A lone tyrosine was the only aromatic residue in this site on a STAS-like domain-containing protein from Bacillales. Around it lay acidic and aliphatic side chains on helices and an N-terminal strand. The binder was a 126-residue nanobody.

Target sequence: MVITVSVLDYVDSCYSNDDGAVVFEIIDSLLNKKNKVIVSFEGINSITSSFTNTAFVELIKKYDMDFVKQNLSFVKSNKAINQMIKSRFDFFSNNLQCV

Starting nanobody: QVQLVESGGGLVQAGGSLRLSCAVSGRTSIAYVVGWFRQAPGKEREFVAGITRKSGKTYVADSAKGRFTISRDNAKNSVYLQMDSLKPEDTALYYCAAQLVNSDKYVPSEELYDYWGQGTQVTVSS

Predicted complex (target, then binder):
């Protein structure tokens, strides 16, 4: 099943590690049940690296990059949000190469 | 880490009424949707009614529409199912359940409910 999750249905903003943990838990539950997940940023102008690492990079650590790219997508985004997600995903990938 | 405890079941005559209660405890903040399901002997479990946090909108299955009403008391972390005009075919084990998907779209989708109560028996005699 393809499930859409709107972040404002769960958190007031995409700022803290705690915000990220709430979003991680919802996505993780759905991925464990073999669903594909669409994350909507409707009503959100920006996200922090703390939020992005906790919500999304932790999913890559659990499921790997290929799985996340195939089963997680983003809608109602903007340039700043897309750049943050890309930056944190690239940072994680580069650190794996250095290790 | 969410606990749900049903109460209010019992034996009632056809045409009678019962009020089921579901007490939600633990991490109550993640019980974004609460629903009632029922299972009669030899039948599949079926959706009865649900209520969302997002809109407060209620959803009632066609078999119960006009007879059953779902409501929520946020102060008591409780959800209620008022069952009126009961019929023998309403006899079942009634479960309270919670899901994490905070959306009106998936209220009847049993597969998305992560947390389940033990159930309360409702028996409607003719």
């Amino acid at each position: 099943m393809v499930i859409t999750v709107s972040v404002l249905d769960y958190v007031d903003s995409c700022y803290s590690n705690d915000d990220g943990a709430v979003v991680f838990e919802i996505i993780d539950s759905l991925l464990n049940k073999k669903n594909k997940v669409i994350v909507s940023f409707e009503g959100i102008n920006s996200i922090t690296s703390s939020f992005t690492n906790t919500a999304f990079v932790e999913l890559i650590k659990k499921y790997d990059m290929d799985f996340v790219k195939q089963n997680l997508s983003f809608v109602k985004s903007n340039k700043a949000i897309n750049q943050m997600i890309k930056s944190r995903f690239d940072f994680f990938s580069n650190n794996l190469q250095c290790v | 880490q969410v606990q749900l405890v049903e109460s209010g079941g019992g034996l009632v005559q056809a045409g009678g009424s019962l009020r089921l209660s579901c007490a939600v405890s633990g991490r109550t903040s993640i019980a974004y949707v609460v629903g009632w399901f029922r299972q009669a002997p030899g039948k599949e479990r079926e959706f009865v009614a649900g209520i969302t946090r997002k809109s407060g909108k209620t959803y009632v299955a066609d078999s119960a529409k006009g007879r059953f009403t779902i409501s929520r008391d946020n102060a008591k972390n409780s959800v209620y199912l008022q069952m009126d005009s009961l019929k023998p075919e309403d006899t079942a084990l009634y479960y309270c359940a919670a899901q994490l998907v905070n959306s009106d779209k998936y209220v009847p989708s049993e597969e998305l409910y992560d947390y389940w109560g033990q159930g309360t028996q409702v028996t409607v005699s003719s």

All structures and outcomes here came from computer prediction, and real binding may differ. Residues are numbered sequentially along each chain, without an antibody numbering scheme.

The nanobody began with CDR1 against that tyrosine, target Y10, and nearby E25. CDR2 touched target D9, while CDR3 reached from Y10 across I26, L30 and I3 to K33. Each trial made swaps in the working design, the best nanobody up to that point.

## Trial 1: Y32K/D114A

Y32 in CDR1 rested against target Y10, and D114 in CDR3 formed a hydrogen bond with target S29 and a salt bridge with K33. The modeled complex suggested that Y32K/D114A tightened binding, and both swaps were kept.

K32 still lay against Y10 and added a hydrogen bond to the backbone of target D9, whereas A114 only grazed S29. Binder Q1, R27 and I30 gained contacts with target E25 or V22, while N102 and E111 lost some of theirs. A lysine may suit this acidic neighborhood, but neither swap was tested alone.

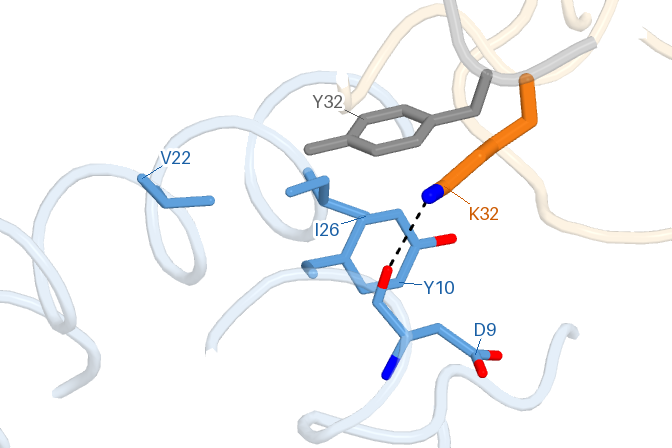
Y32K beside target D9, Y10, V22 and I26, with the old side chain gray, the new one orange and target residues blue. These views use one predicted model apiece and draw its polar contacts as dashes; the text follows the consensus of the predictions, so the two can differ.

## Trial 2: V101L/N102P/S103E

In CDR3, V101 touched target I3 and L30, N102 hydrogen-bonded with target D9 and Y10, and S103 had no lasting contact. With V101L/N102P/S103E applied, binding was predicted to go up, and this became the working design.

L101 kept the same hydrophobic partners. P102 merely brushed D9 and Y10, E103 brushed target T4, and binder Y106 drew away from target M1 and I3. Leucine may have filled the patch better, or proline stiffened the loop, but the credit could not be divided.

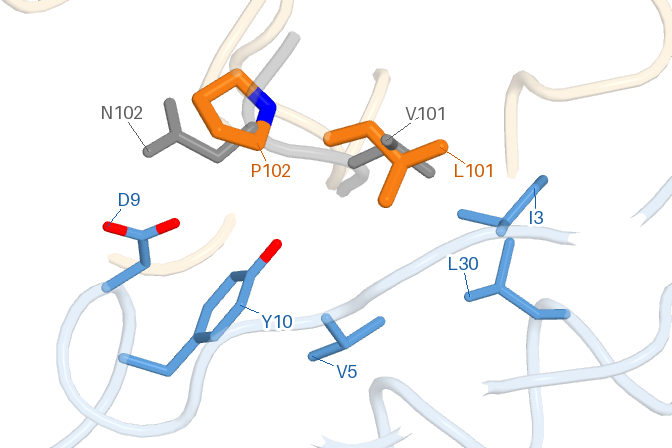
V101L and N102P near target I3, V5, D9, Y10 and L30.

## Trial 3: R27Q/Y106I

R27 in CDR1 leaned on target V22 and formed a salt bridge with E25, while Y106 in CDR3 skimmed target M1 and I3. The computed call on R27Q/Y106I was strongly unfavorable, and the pair was dropped.

The variant could not be placed reliably on the target. Glutamine cannot form a salt bridge, a plausible cost, though Y106I may also have contributed.

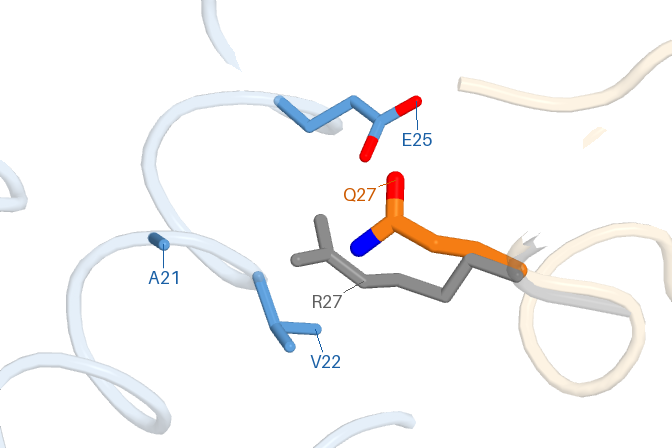
R27Q near target A21, V22 and E25, with the variant overlaid on the earlier design's pose.

## Trial 4: Q99L

Q99 in CDR3 made no consistent contact with the target. The Q99L variant was predicted to be a stronger binder than the working design, and replaced it.

L99 stayed clear of the target too, so contacts did not explain the gain. An effect on the loop's shape was one possibility.

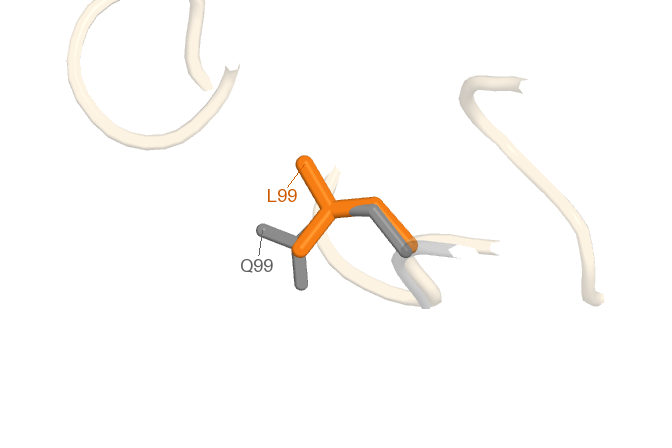
Q99L, with no target residue close enough to draw.

## Trial 5: I30L/Y115E

I30 in CDR1 sat against target E25 and I26, and Y115 in CDR3 hydrogen-bonded to E25. According to the structural model, I30L/Y115E sharply decreased binding, so it was set aside.

The new leucine kept both contacts, and binder R27 even gained a hold on target A21. E115, however, put a negative charge beside E25. Trading a hydrogen bond for repulsion was the likelier cause, although the swaps were not separated.

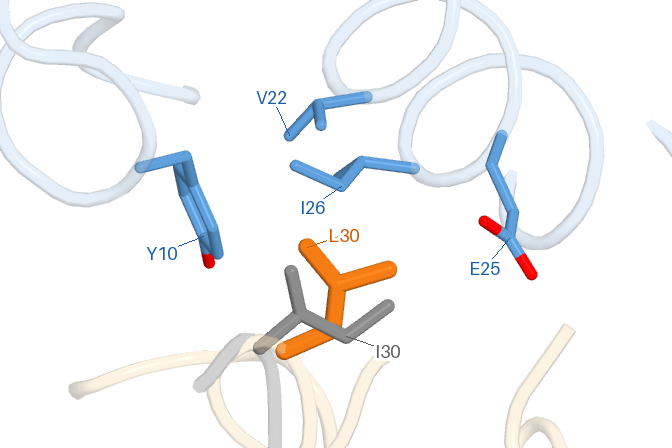
I30L among target Y10, V22, E25 and I26.

## Trial 6: R27E/L100F

R27 paired with target E25 and touched V22. L100 in CDR3 lay against target I26, its backbone hydrogen-bonded to Y10. The modeled complex suggested that R27E/L100F loosened binding greatly, and neither swap was kept.

No dependable binding arrangement emerged. Reversing the charge that faced E25 probably hurt, and the bulkier ring at 100 may have added to the damage.

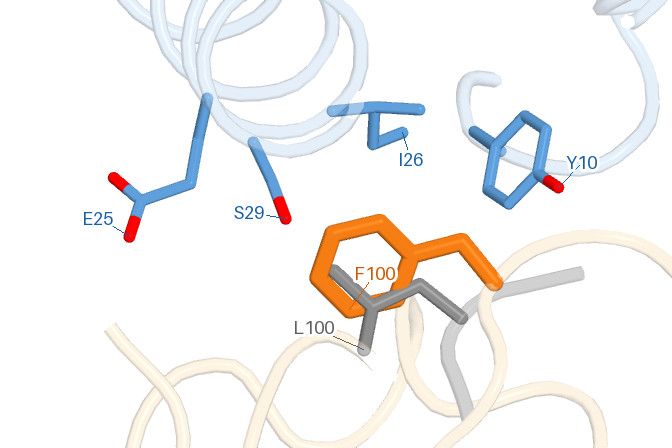
L100F near target Y10, E25, I26 and S29.

## Trial 7: L100F/K105E

L100 bridged target Y10 and I26, while K105 in CDR3 had no regular partner on the target. With L100F/K105E, binding was expected to fall steeply, and the working design stood.

F100 preserved the leucine's contacts and also reached target S29, while E105 remained unengaged. The contacts offered no clear explanation. The ring may have fitted poorly, or the added negative charge may have been unwelcome near an acidic site.

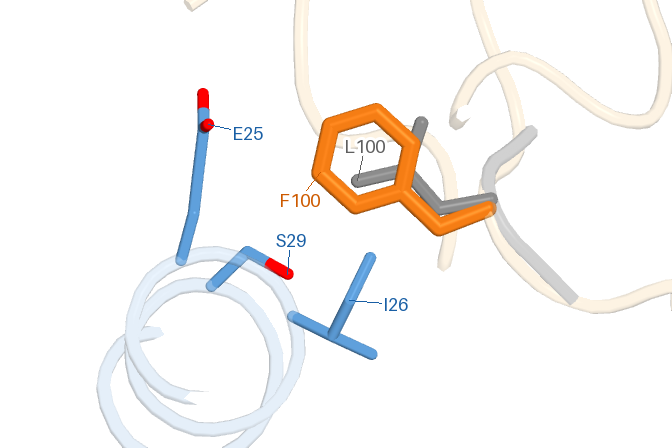
L100F beside target E25, I26 and S29.

## Trial 8: Y113Q

Y113 in CDR3 made only glancing contact with target K33. The prediction for Y113Q was highly unfavorable, and the tyrosine stayed.

The variant's position on the target was uncertain. So light a contact hardly accounted for the loss, which hinted that Y113 supported the loop itself.

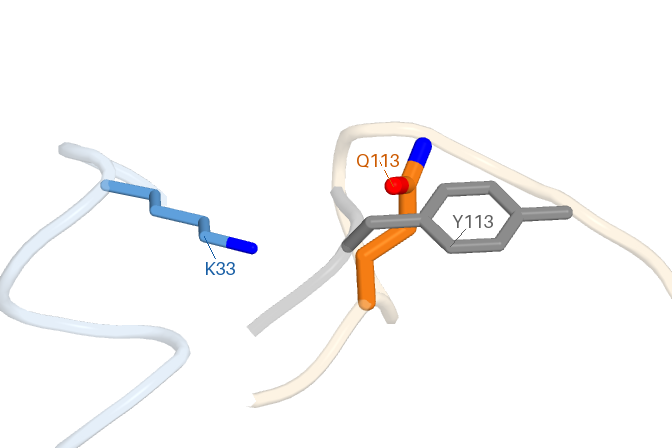
Y113Q near target K33.

## Trial 9: Y113F

The same tyrosine, at the fringe of target K33, next lost only its hydroxyl. The Y113F variant was modeled as a much weaker binder and was discarded.

F113 still brushed K33, but binder L112 came away from target I3. Since neither glutamine nor phenylalanine could stand in, the loop may have needed both ring and hydroxyl to hold its shape.

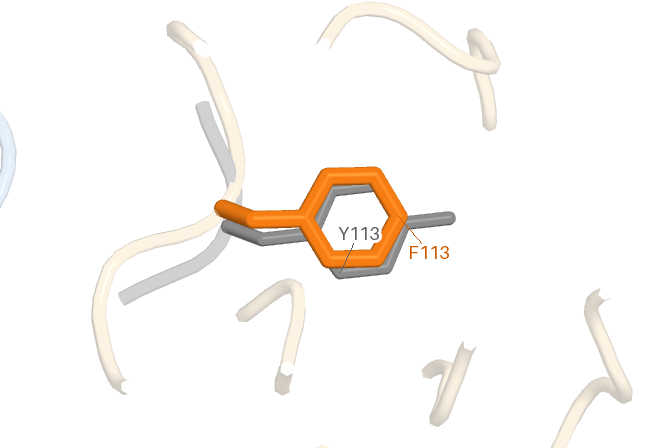
Y113F, with no target residue near enough to appear.

## Trial 10: L112V

L112 in CDR3 nestled against I3 on the target's strand. According to the model, L112V greatly reduced binding, so leucine was retained.

V112 touched target M1 instead, as did binder E111. The shorter side chain apparently could not reach I3, and contact with the end of the chain seemed a poor substitute.

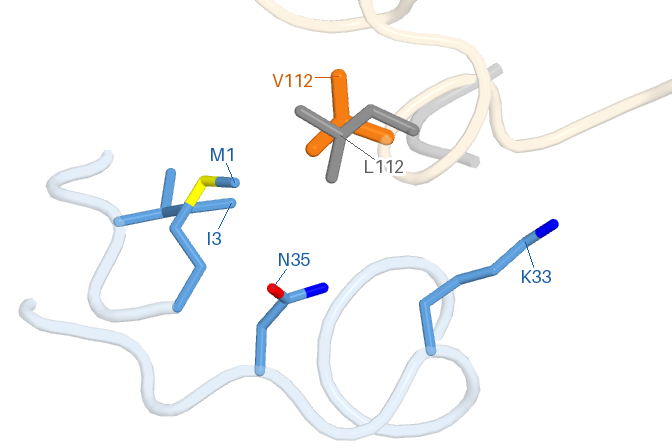
L112V near target M1, I3, K33 and N35.

## Trial 11: L101Y

L101 spanned the hydrophobic patch formed by target I3 and L30. Modeling suggested that L101Y loosened binding severely, and it went no further.

The prediction did not settle on a trustworthy complex. A large, rigid ring with a polar tip probably suited this patch less well than leucine.

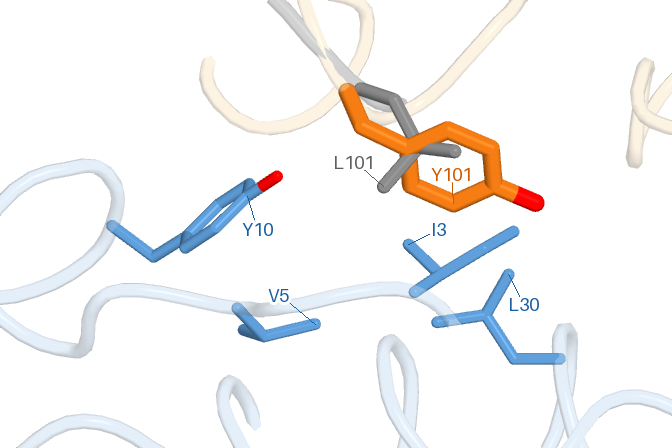
L101Y among target I3, V5, Y10 and L30.

## Trial 12: L100M/A114L/Y115A

In CDR3, L100 contacted target Y10 and I26, A114 grazed target S29 and K33, and Y115 bonded to target E25. With L100M/A114L/Y115A, predicted binding went far down, and all three were rejected.

L114 gained contact with target S29 and L30. However, M100 kept only the backbone bond to Y10, and both A115 and binder I30 lost touch with E25. The losses around E25 and I26 plausibly outweighed the new packing.

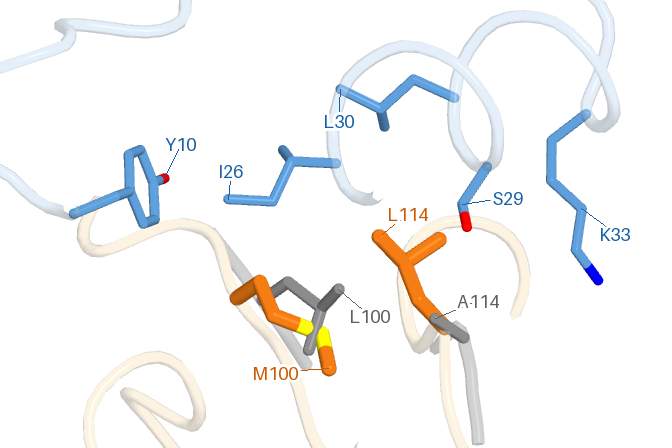
L100M and A114L near target Y10, I26, S29, L30 and K33.

## Trial 13: L101I/P102K

L101 covered target I3 and L30, and P102 lightly touched target D9 and Y10. The computed verdict on L101I/P102K was very unfavorable, leaving the working design unchanged.

I101 kept both partners, and K102 formed a salt bridge with D9, so the contacts did not explain the drop. Isoleucine's different branching or the loss of proline's rigidity may have cost more than the bridge supplied.

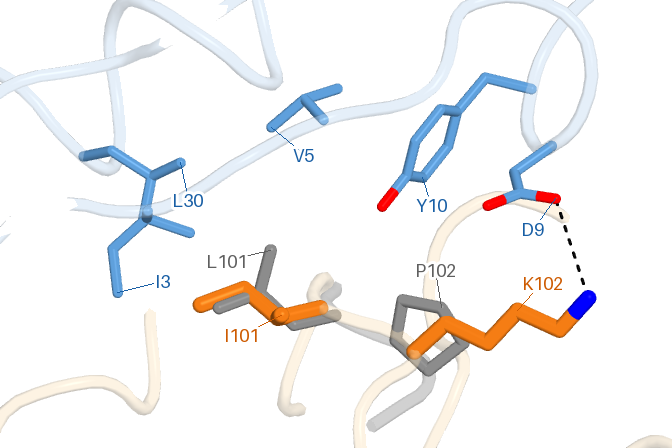
L101I and P102K beside target I3, V5, D9, Y10 and L30.

## Trial 14: K32F/L100F/Y106S

K32 bonded to the backbone of target D9 and, like L100, touched Y10. L100 also met target I26, and Y106 now rested on target I3. The K32F/L100F/Y106S variant was predicted to be a far weaker binder and was not adopted.

It could not be positioned with confidence. Phenylalanine cannot make lysine's side-chain hydrogen bond, the ring at 100 added bulk, and serine offers I3 little surface, so any of the swaps could have mattered.

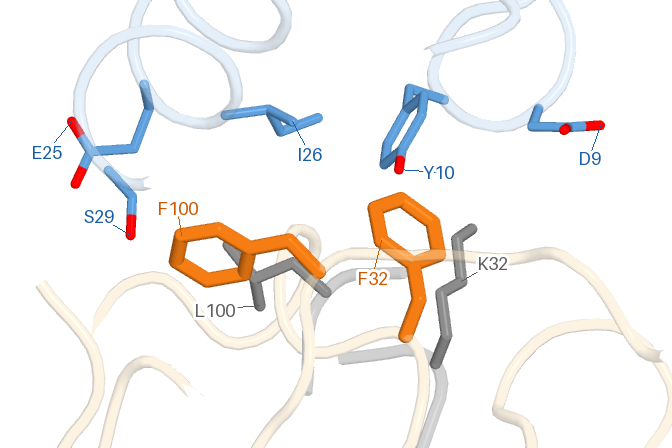
K32F and L100F near target D9, Y10, E25, I26 and S29.

## Trial 15: L100V/L101F/Y115G

L100 and L101 together covered target I26, I3 and L30, while Y115 bonded to target E25. According to the model, L100V/L101F/Y115G cut binding drastically, and the set was abandoned.

No reliable complex was obtained. Shrinking one leucine and enlarging the other may have spoiled the hydrophobic fit, while glycine removed the side chain that reached E25.

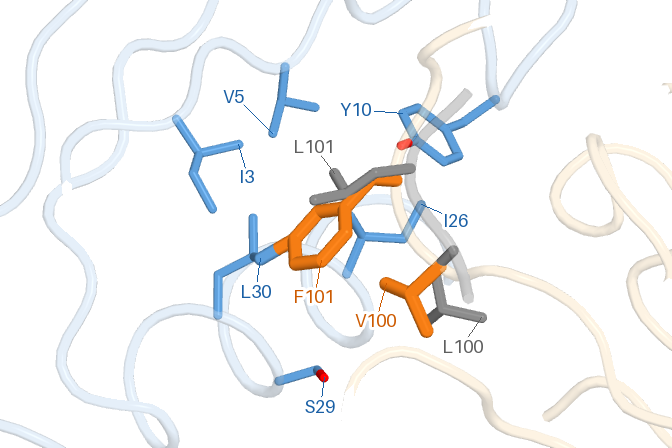
L100V and L101F among target I3, V5, Y10, I26, S29 and L30.

## Trial 16: L101H

L101 again began against target I3 and L30. The modeled complex pointed to much looser binding with L101H, so leucine remained.

H101 kept I3 and hydrogen-bonded to the backbone of target T4, but lost target L30. As with tyrosine, a polar ring seemed a poor match for this aliphatic patch.

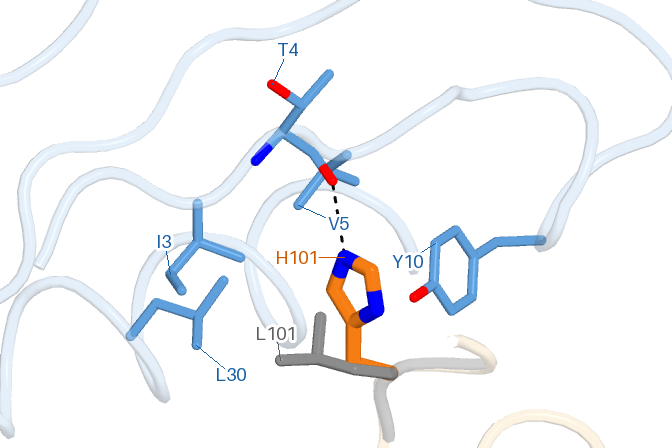
L101H near target I3, T4, V5, Y10 and L30.

## Trial 17: Y106K

Y106 lay against target I3. With Y106K applied, binding was expected to drop heavily, and the swap was not taken.

K106 only skimmed target M1. Binder L112 also lost I3, although Y113 gained a backbone hydrogen bond to target K33. The aromatic ring had probably helped hold CDR3 over I3.

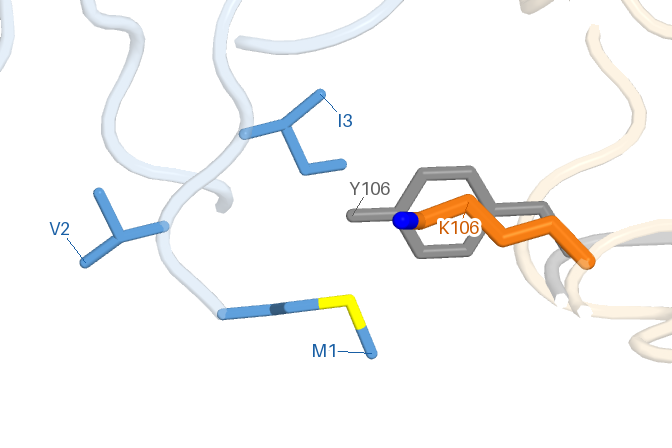
Y106K beside target M1, V2 and I3.

## The final design

The best design overall came from trial 4 and carried Y32K/Q99L/V101L/N102P/S103E/D114A. It was predicted to bind far better than the starting nanobody, with a confidently modeled interface.

Final nanobody: QVQLVESGGGLVQAGGSLRLSCAVSGRTSIAKVVGWFRQAPGKEREFVAGITRKSGKTYVADSAKGRFTISRDNAKNSVYLQMDSLKPEDTALYYCAALLLPEDKYVPSEELYAYWGQGTQVTVSS

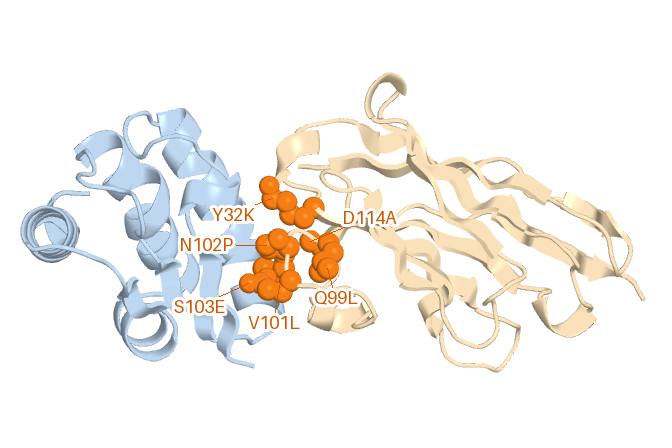
The whole final complex, with the target pale blue, the binder pale orange and side chains that differ from the start as orange spheres.

## What this target wants

The predictions favored hydrophobic cover for target I3, I26 and L30, supplied by leucines at binder positions 100, 101 and 112 and tyrosine at 106. Polar rings at 101, a shorter side chain at 112 and lysine at 106 each fared badly alone. Every variant that replaced L100 also lost ground, though always alongside other swaps.

Around the target's acidic residues, the predictions favored positive charges and hydrogen-bond donors. Binder R27 and Y115 engaged E25, supported by I30 and the backbone of Q1. K32 reached the backbone of D9 and lay against Y10, which also bonded to the backbone of L100. Acidic side chains facing E25 appeared best avoided.

The predictions also favored L99 and Y113, which had little or no target contact and may have shaped CDR3. A new salt bridge or hydrogen bond did not rescue variants that altered the leucine at 101, so preserving the hydrophobic fit looked more valuable than adding polar contacts.